# A minibinder at the strands and loops of a DUF6129 protein

The starting design is a 65-residue minibinder that lays its strands and part of a helix against its target, a DUF6129 domain-containing protein from Rhodocyclales. Every structure and outcome here is a computed prediction, and nothing has been measured at the bench.

Target sequence: MIEAALLAKVMGQVSSRPQIADDELVRHLRATFPGVHFSVCSDDDMPPKLPAAAGNDYCRLYYVDSGDHCLKLTTDAAAATGLVVALCDQDEP

Starting design: SEEERYLVIIDPEDNGFFIAEFSEAKGYKEGPTTRIFGFKFIVLAIAKSKEEAKKLLEEFIKEFQ

Here is the predicted structure of the unmutated complex.
Amino acid sequence: MIEAALLAKVMGQVSSRPQIADDELVRHLRATFPGVHFSVCSDDDMPPKLPAAAGNDYCRLYYVDSGDHCLKLTTDAAAATGLVVALCDQDEP
Amino acid sequence: SEEERYLVIIDPEDNGFFIAEFSEAKGYKEGPTTRIFGFKFIVLAIAKSKEEAKKLLEEFIKEFQ
Repeated sequence: MIEAALLAKVMGQVSSRPQIADDELVRHLRATFPGVHFSVCSDDDMPPKLPAAAGNDYCRLYYVDSGDHCLKLTTDAAAATGLVVALCDQDEP
Repeated sequence: SEEERYLVIIDPEDNGFFIAEFSEAKGYKEGPTTRIFGFKFIVLAIAKSKEEAKKLLEEFIKEFQ
């Protein structure tokens, strides 16, 4: 179960750390929100027709169900055990 | 299909063990690591069926205890 308020908090953490390396961001998110399986990837790696659970200009968040020793994307927040943080391309000012 | 191969994998950050289909590991070339939805895994074995993968998974879980 991943609540909508958590999605907003995660997006805030991502946008406040624009120069963090992907692996460091994963460790930061897992430490900040214990019990949630995070990953970080490029938005280009996600299926193009899968609706994101949330998003802003910096990232899109997708639910992951990692139960039963299988990893799968889901749209069901009640089944979700983790989040994929798919980073969007950013132009530097 | 029935011929689809499976990966037995571990997340080294929390020792989580998983089974995945080869199709979920885009670009996997039978190396020691793979990524699925941005998650980084170590590949422990490759199996020809889900049943074989489950058996191997259980053996690996016992071995790491």

The binder's second strand runs beside a target loop. Its Phe17 and Ile19 make backbone hydrogen bonds to the target's His69, and its Phe18 rests against the target's Ser66, His69 and Cys70. Leu57, on the binder's helix, leans on the same histidine.

Nearby, the binder's Ile36, Phe37, Phe39 and Phe41 gather around the target's Leu71, with Phe39 also covering the target strand from His37 to Ser39. Salt bridges join the binder's Asp11 to the target's Arg30, and the binder's Lys40 to the target's Asp23.

Each trial applies swaps chosen by a script to the parent, meaning the best design so far, and is judged against that parent.

## The aromatic face

Trial 1 puts isoleucine in place of the binder's Phe37 and histidine in place of its Lys40. The pair is predicted to be very harmful. In the parent, Phe37 reaches from a loop onto the target's Leu71 and Leu73, and its backbone hydrogen-bonds to the target's Ser39. Lys40, on the fourth strand, pairs with the target's Asp23, a job that suits a mostly uncharged histidine poorly. The variant cannot be placed reliably on the target, and this trial alone cannot divide the blame.

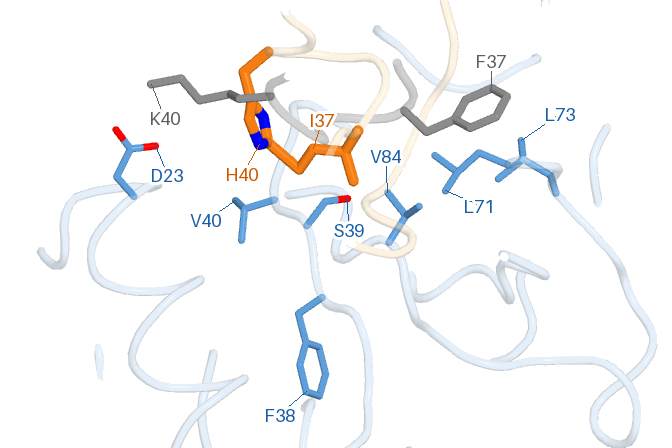
Isoleucine and histidine in place of Phe37 and Lys40, overlaid on the parent's pose, with old side chains in gray, new ones in orange and target residues, including Asp23, Leu71 and Leu73, in blue. Only one of the repeated predictions is pictured each time, with dashes for its possible hydrogen bonds; some don't hold up in repeat predictions, and the text doesn't count them.

Trial 2 tries glutamate in place of the binder's Phe17 and methionine in place of its Phe41, and the prediction is again severe harm. Phe17 bonds to the target's His69 through its backbone, while Phe41, on the fourth strand, lies against the target's Leu71. No dependable arrangement emerges for the variant. A new charge might unsettle the second strand, or a flexible methionine might cover the leucine less well, but neither swap is tested alone.

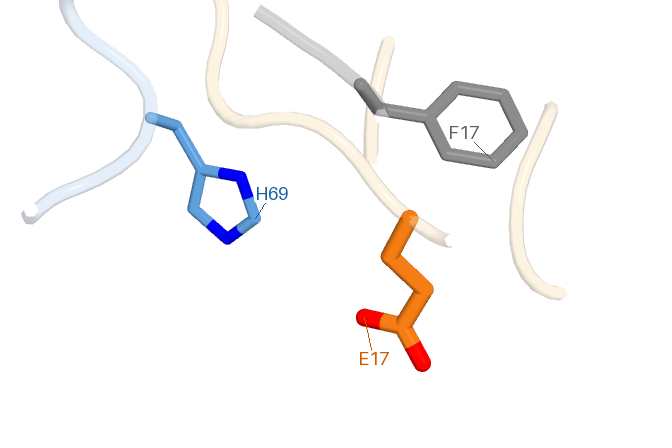
Glutamate in place of Phe17, overlaid on the parent's pose beside the target's His69.

In trial 3, asparagine in place of the binder's Phe18 is predicted to be harmful. The phenyl ring spans the target's Ser66, His69 and Cys70, and without it the binder's position becomes uncertain. A small polar amide probably cannot supply the broad surface that this loop rests on.

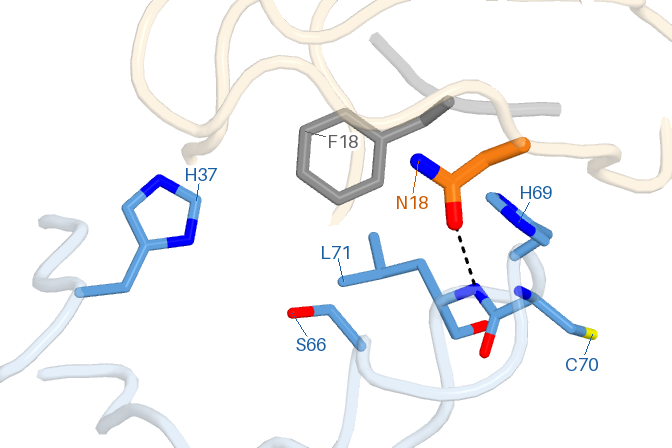
Asparagine in place of Phe18, with target residues including Ser66, His69 and Cys70.

Serine in place of the binder's Phe39, in trial 4, also comes out as harmful. This fourth-strand ring touches the target's His37, Phe38, Ser39, Val64 and Leu71, bridging strands and loop. The serine variant has no trustworthy pose, plausibly because so short a side chain leaves a partly hydrophobic patch uncovered.

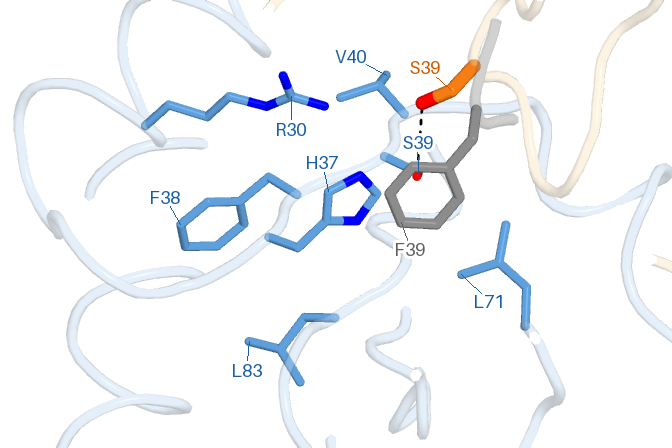
Serine in place of Phe39, with target residues including His37, Phe38, Ser39 and Leu71.

Trial 5 tests isoleucine in place of the binder's Phe37 by itself, and the predicted harm is large. The parent's fit over the target's Leu71 and Leu73 gives way to an uncertain placement. Isoleucine is hydrophobic too, so the site seems to need the ring's reach or flat shape. This swap could account for trial 1, which leaves the effect of histidine at binder position 40 unknown. The starting design remains the parent.

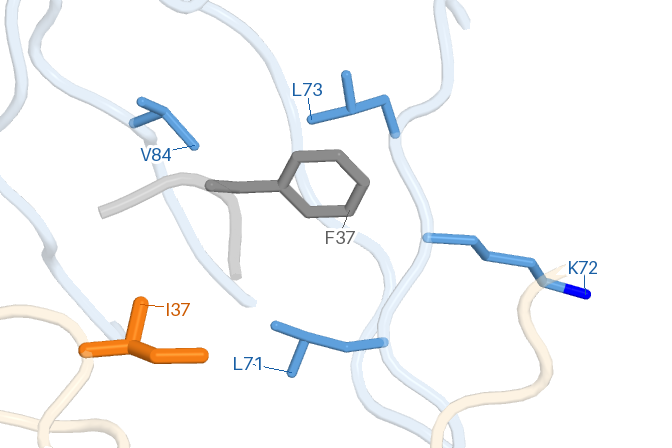
Isoleucine in place of Phe37, overlaid on the parent's pose near the target's Leu71, Lys72, Leu73 and Val84.

## The helix and second strand beside the target's loop

Trial 6 brings valine in place of the binder's Thr34 and tyrosine in place of its Lys54. Together they are predicted to be helpful, and both carry forward. Position 34, on the third strand, has no lasting contact with the target before or after. On the helix, Lys54 has none either, but Tyr54 hydrogen-bonds to the backbone of the target's Asp68.

Other parts of the binder gain contacts too: Asp14 forms a salt bridge with the target's Arg30, Phe18 meets the target's His37, and Ile19 settles against the target's Cys70. Tyrosine's rigid ring may hold its hydrogen-bonding group steadier than lysine's flexible chain does, and valine may firm up the strand. The credit belongs to the pair.

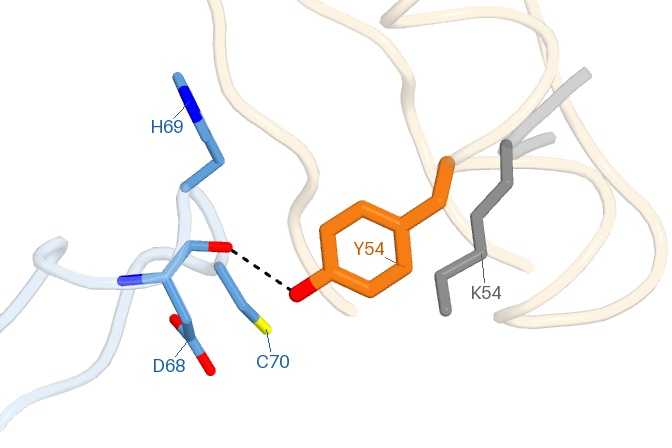
Tyrosine in place of Lys54, with the target's Asp68, His69 and Cys70.

Trial 7, with tyrosine in place of the binder's Phe18, is predicted to harm this new parent. The ring still lies against the target's His37, Ser66 and His69, and it adds a hydrogen bond to that His37. However, the binder's Asp14 loses its bridge to the target's Arg30, and the binder's Ile19 comes off the target's Cys70. In this parent, the new bond may come at the cost of the surrounding fit.

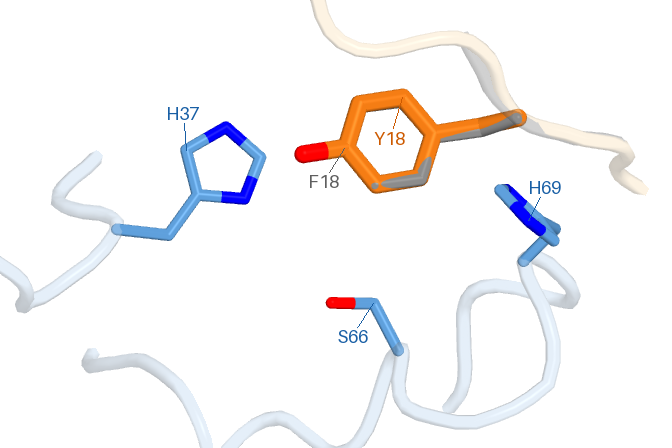
Tyrosine in place of Phe18, with the target's His37, Ser66 and His69.

In trial 8, arginine in place of the binder's Lys50 is computed to be harmful. This helix lysine only grazes the target's Cys70, and arginine finds no stable partner. The binder's Ile19 loses both its packing against that cysteine and a backbone hydrogen bond to the target's Leu71, and the salt bridge from the binder's Asp14 goes too. Keeping the positive charge is apparently not enough to preserve the fit.

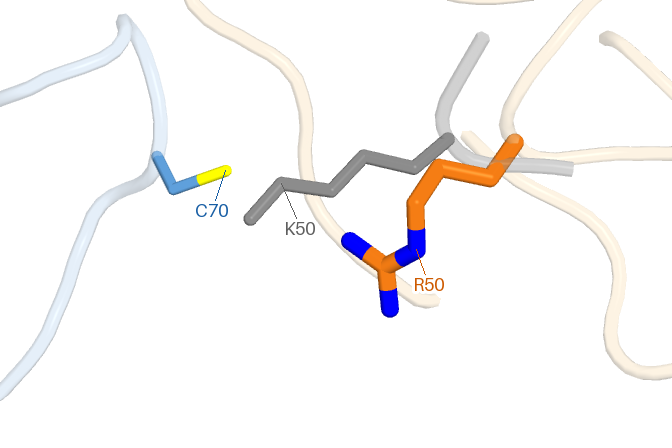
Arginine in place of Lys50, near the target's Cys70.

Trial 9 sets tryptophan in place of the binder's Phe18, with a harmful result predicted. The larger ring touches the same target residues, His37, Ser66 and His69. Elsewhere in the binder, Asp14 parts from the target's Arg30, Ile19 from the target's Cys70, and Phe37 from the target's Lys72. The extra bulk probably nudges the surfaces apart.

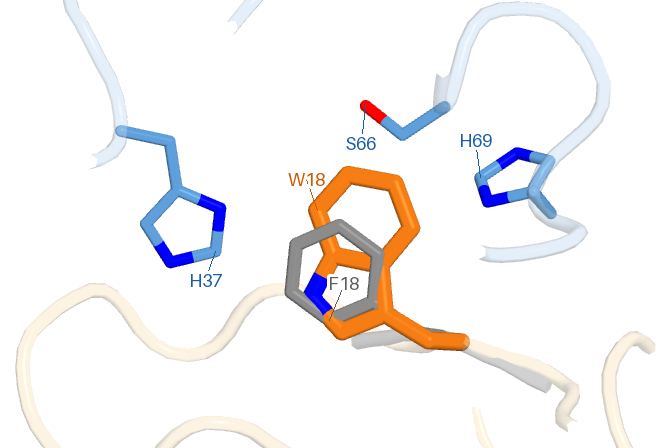
Tryptophan in place of Phe18, with the target's His37, Ser66 and His69.

## Around the target's Ser39, Cys70 and Leu71

Leucine in place of the binder's Gly38, in trial 10, is predicted to be strongly harmful. The glycine sits in a loop between the binder's Phe37 and Phe39, just brushing the target's Ser39, Val40 and Cys41. With leucine, no convincing complex emerges. There may be no room for a side chain, or the turn may need backbone angles that only glycine adopts easily.

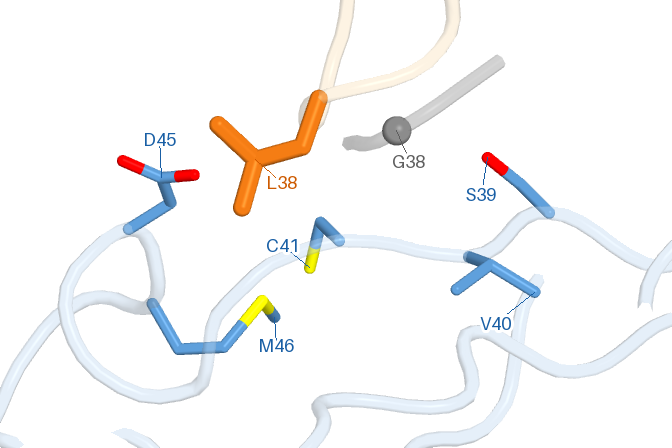
Leucine in place of Gly38, with target residues including Ser39, Val40 and Cys41.

Trial 11 puts alanine in place of the binder's Lys50, and this is predicted to do harm. The light touch on the target's Cys70 disappears, and the binder's Ile19 again loses its hold on the target's Cys70 and Leu71. Since a larger and a smaller side chain share this effect, lysine may help seat the second strand against the loop, despite making so little contact itself.

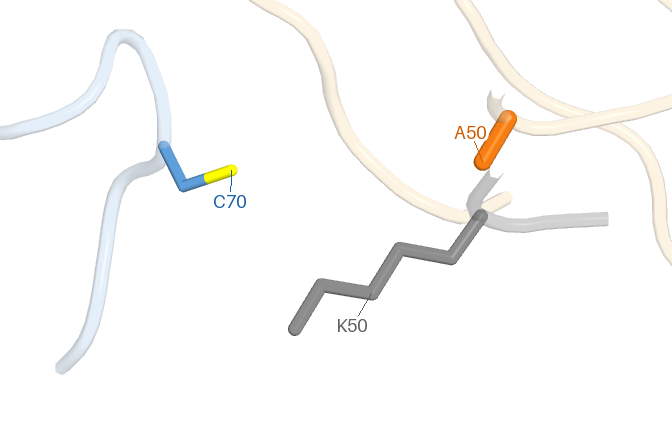
Alanine in place of Lys50, near the target's Cys70.

In trial 12, leucine in place of the binder's Phe41 is predicted to be helpful and joins the parent. The phenylalanine presses on the target's His37 and Leu71, whereas leucine only skims Leu71. The salt bridge from the binder's Asp14 is also lost, so the contacts do not explain the gain. A smaller hydrophobic side chain may simply fit better among its neighbors.

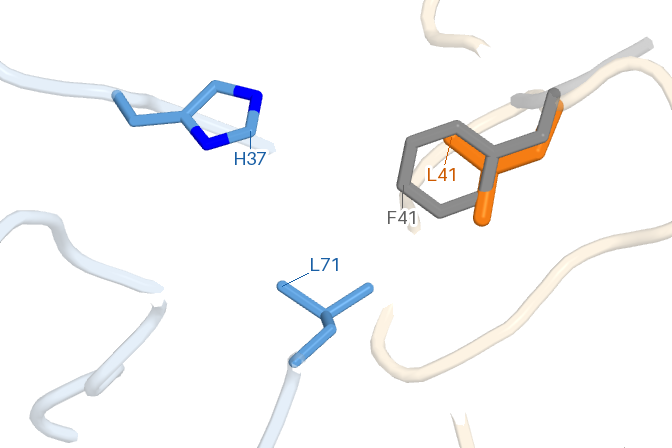
Leucine in place of Phe41, with the target's His37 and Leu71.

Trial 13 combines tryptophan in place of the binder's Ile19 with tryptophan in place of its Phe39. The combination is predicted to be very harmful. Ile19 pairs its backbone with the target's His69 and Leu71 and rests on the cysteine between them, while Phe39 covers the patch from the target's His37 across to its Leu71. The variant has no reliable placement. Either bulky ring could crowd a close-fitting site, and their effects cannot be separated.

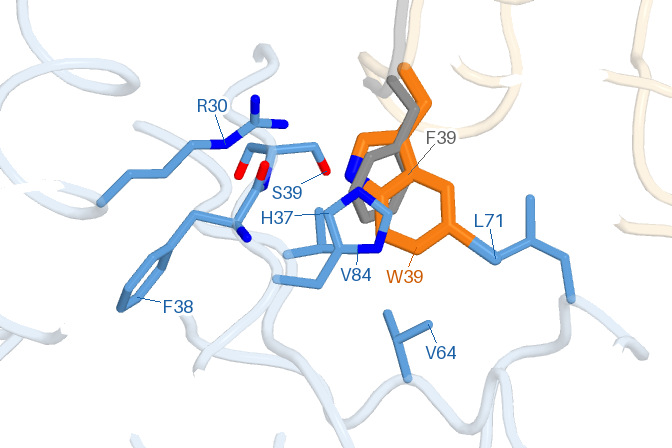
Tryptophan in place of Phe39, with target residues including His37, Phe38, Val64 and Leu71.

## The binder's N-terminus and the target strand from His37 to Cys41

Trial 14 places asparagine in place of the binder's Glu3. The swap is predicted to help, and it is kept. Neither side chain holds a contact with the target from this N-terminal loop, although the binder's Asp14 regains its salt bridge with the target's Arg30. The effect is presumably indirect, perhaps through the removal of a negative charge.

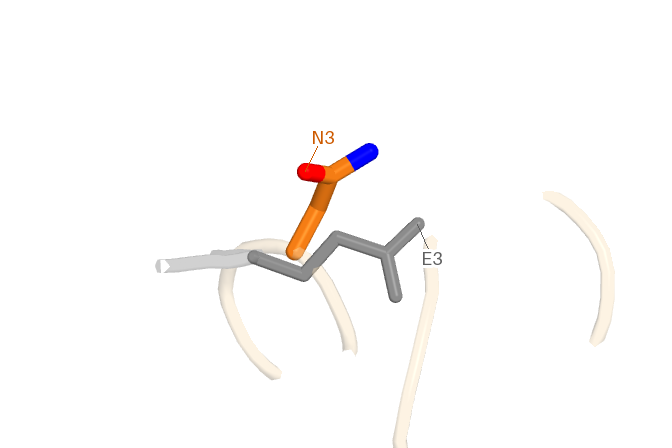
Asparagine in place of Glu3, with no target residue near enough to draw.

For trial 15, tryptophan in place of the binder's Arg35, the predicted harm is large. From the third strand, arginine donates a hydrogen bond to the backbone of the target's Val40. Tryptophan makes no persistent contact, and the binder's Lys40 also loses its salt bridge with the target's Asp23. A long, flexible donor seems to secure this side of the interface in a way that a stiff ring cannot.

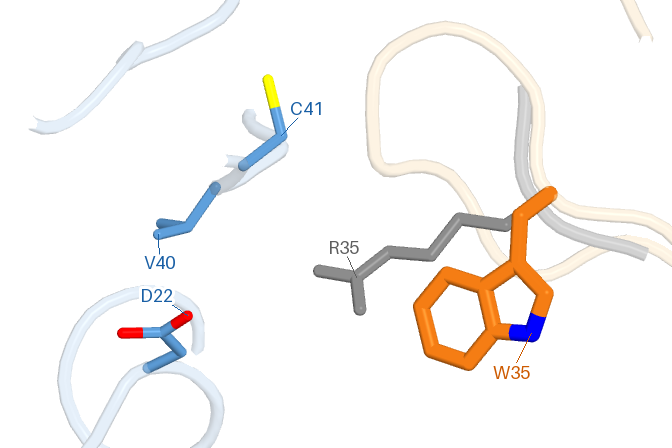
Tryptophan in place of Arg35, with the target's Asp22, Val40 and Cys41.

Trial 16 returns to tyrosine in place of the binder's Phe18, now in a parent carrying Leu41 and Asn3. This time it is predicted to be helpful, and it carries forward. The ring keeps its place against the target's His37, Ser66 and His69, and the binder's Asp14 again loses its salt bridge.

Unlike in trial 7, the tyrosine makes no hydrogen bond to the target's His37, and the binder's Ile19 stays on the target's Cys70. The binder's former Phe41 also touched that histidine, so its replacement may have made room for the hydroxyl, though a role for Asn3 cannot be excluded. The same swap can have opposite effects in different parents.

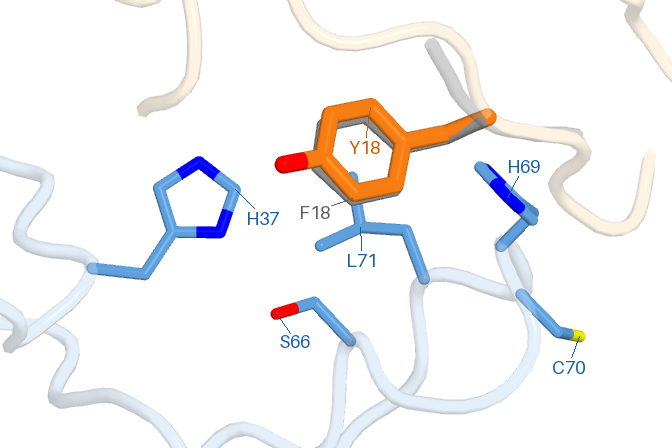
Tyrosine in place of Phe18, with the target's His37, Ser66, His69, Cys70 and Leu71.

Trial 17 pairs methionine in place of the binder's Glu2 with leucine in place of its Asp14. The pair comes out as harmful in the prediction, so the parent stands. Both positions lie in loops, and position 2 has no regular target contact either way. Asp14 lightly touches the target's Arg30 and His37, while leucine nestles against the histidine. That packing may not repay the loss of a negative charge near an arginine, but the methionine could also be responsible.

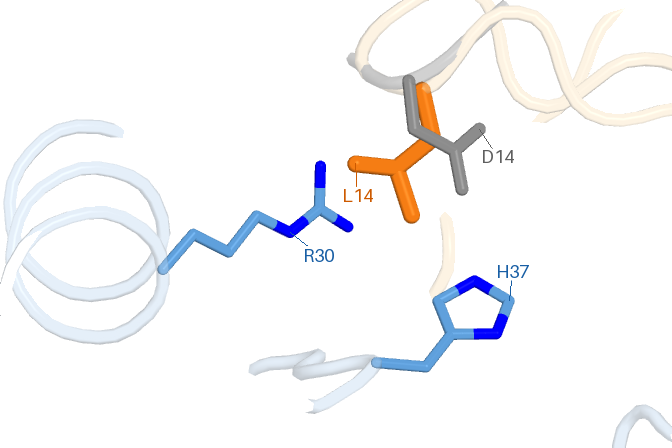
Leucine in place of Asp14, with the target's Arg30 and His37.

## The whole interface

The best design is the one from trial 16, and it is predicted to be far better than the start. It carries Asn3, Tyr18, Val34, Leu41 and Tyr54, and its interface is modelled with confidence.

Final design: SENERYLVIIDPEDNGFYIAEFSEAKGYKEGPTVRIFGFKLIVLAIAKSKEEAYKLLEEFIKEFQ

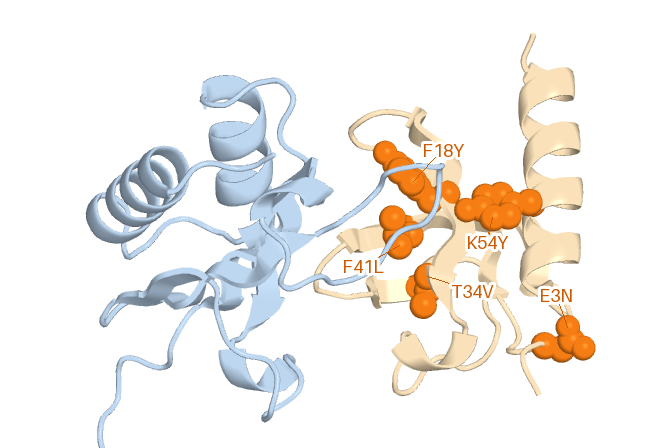
The final complex, with the target in pale blue, the binder in pale orange and the side chains that differ from the start as orange spheres.

The predictions favor a binder that pairs its backbone with the target's loop from His69 to Leu71, through binder positions 17 and 19, and covers the adjoining surface with rings of moderate size. On the binder, that means phenylalanine at 37 and 39 with glycine between them, and phenylalanine or tyrosine at 18, depending on the rest of the sequence. At 41, leucine is preferred to phenylalanine.

Around this core, the favored binder offers polar partners: Arg35 for the backbone of the target's Val40, and Tyr54, which arrives together with Val34, for the backbone of the target's Asp68. It keeps lysine at 50. It also retains Asp11 and Lys40 opposite the target's Arg30 and Asp23, although neither salt bridge is tested in isolation.

The predictions argue against small polar side chains at binder positions 18 and 39, isoleucine at 37, leucine at 38, tryptophan at 18 or 35, and tryptophans at 19 and 39 together. Added bulk or an extra contact offers no assurance of a gain, and the designs that fare best keep Ile19 seated against the target's loop.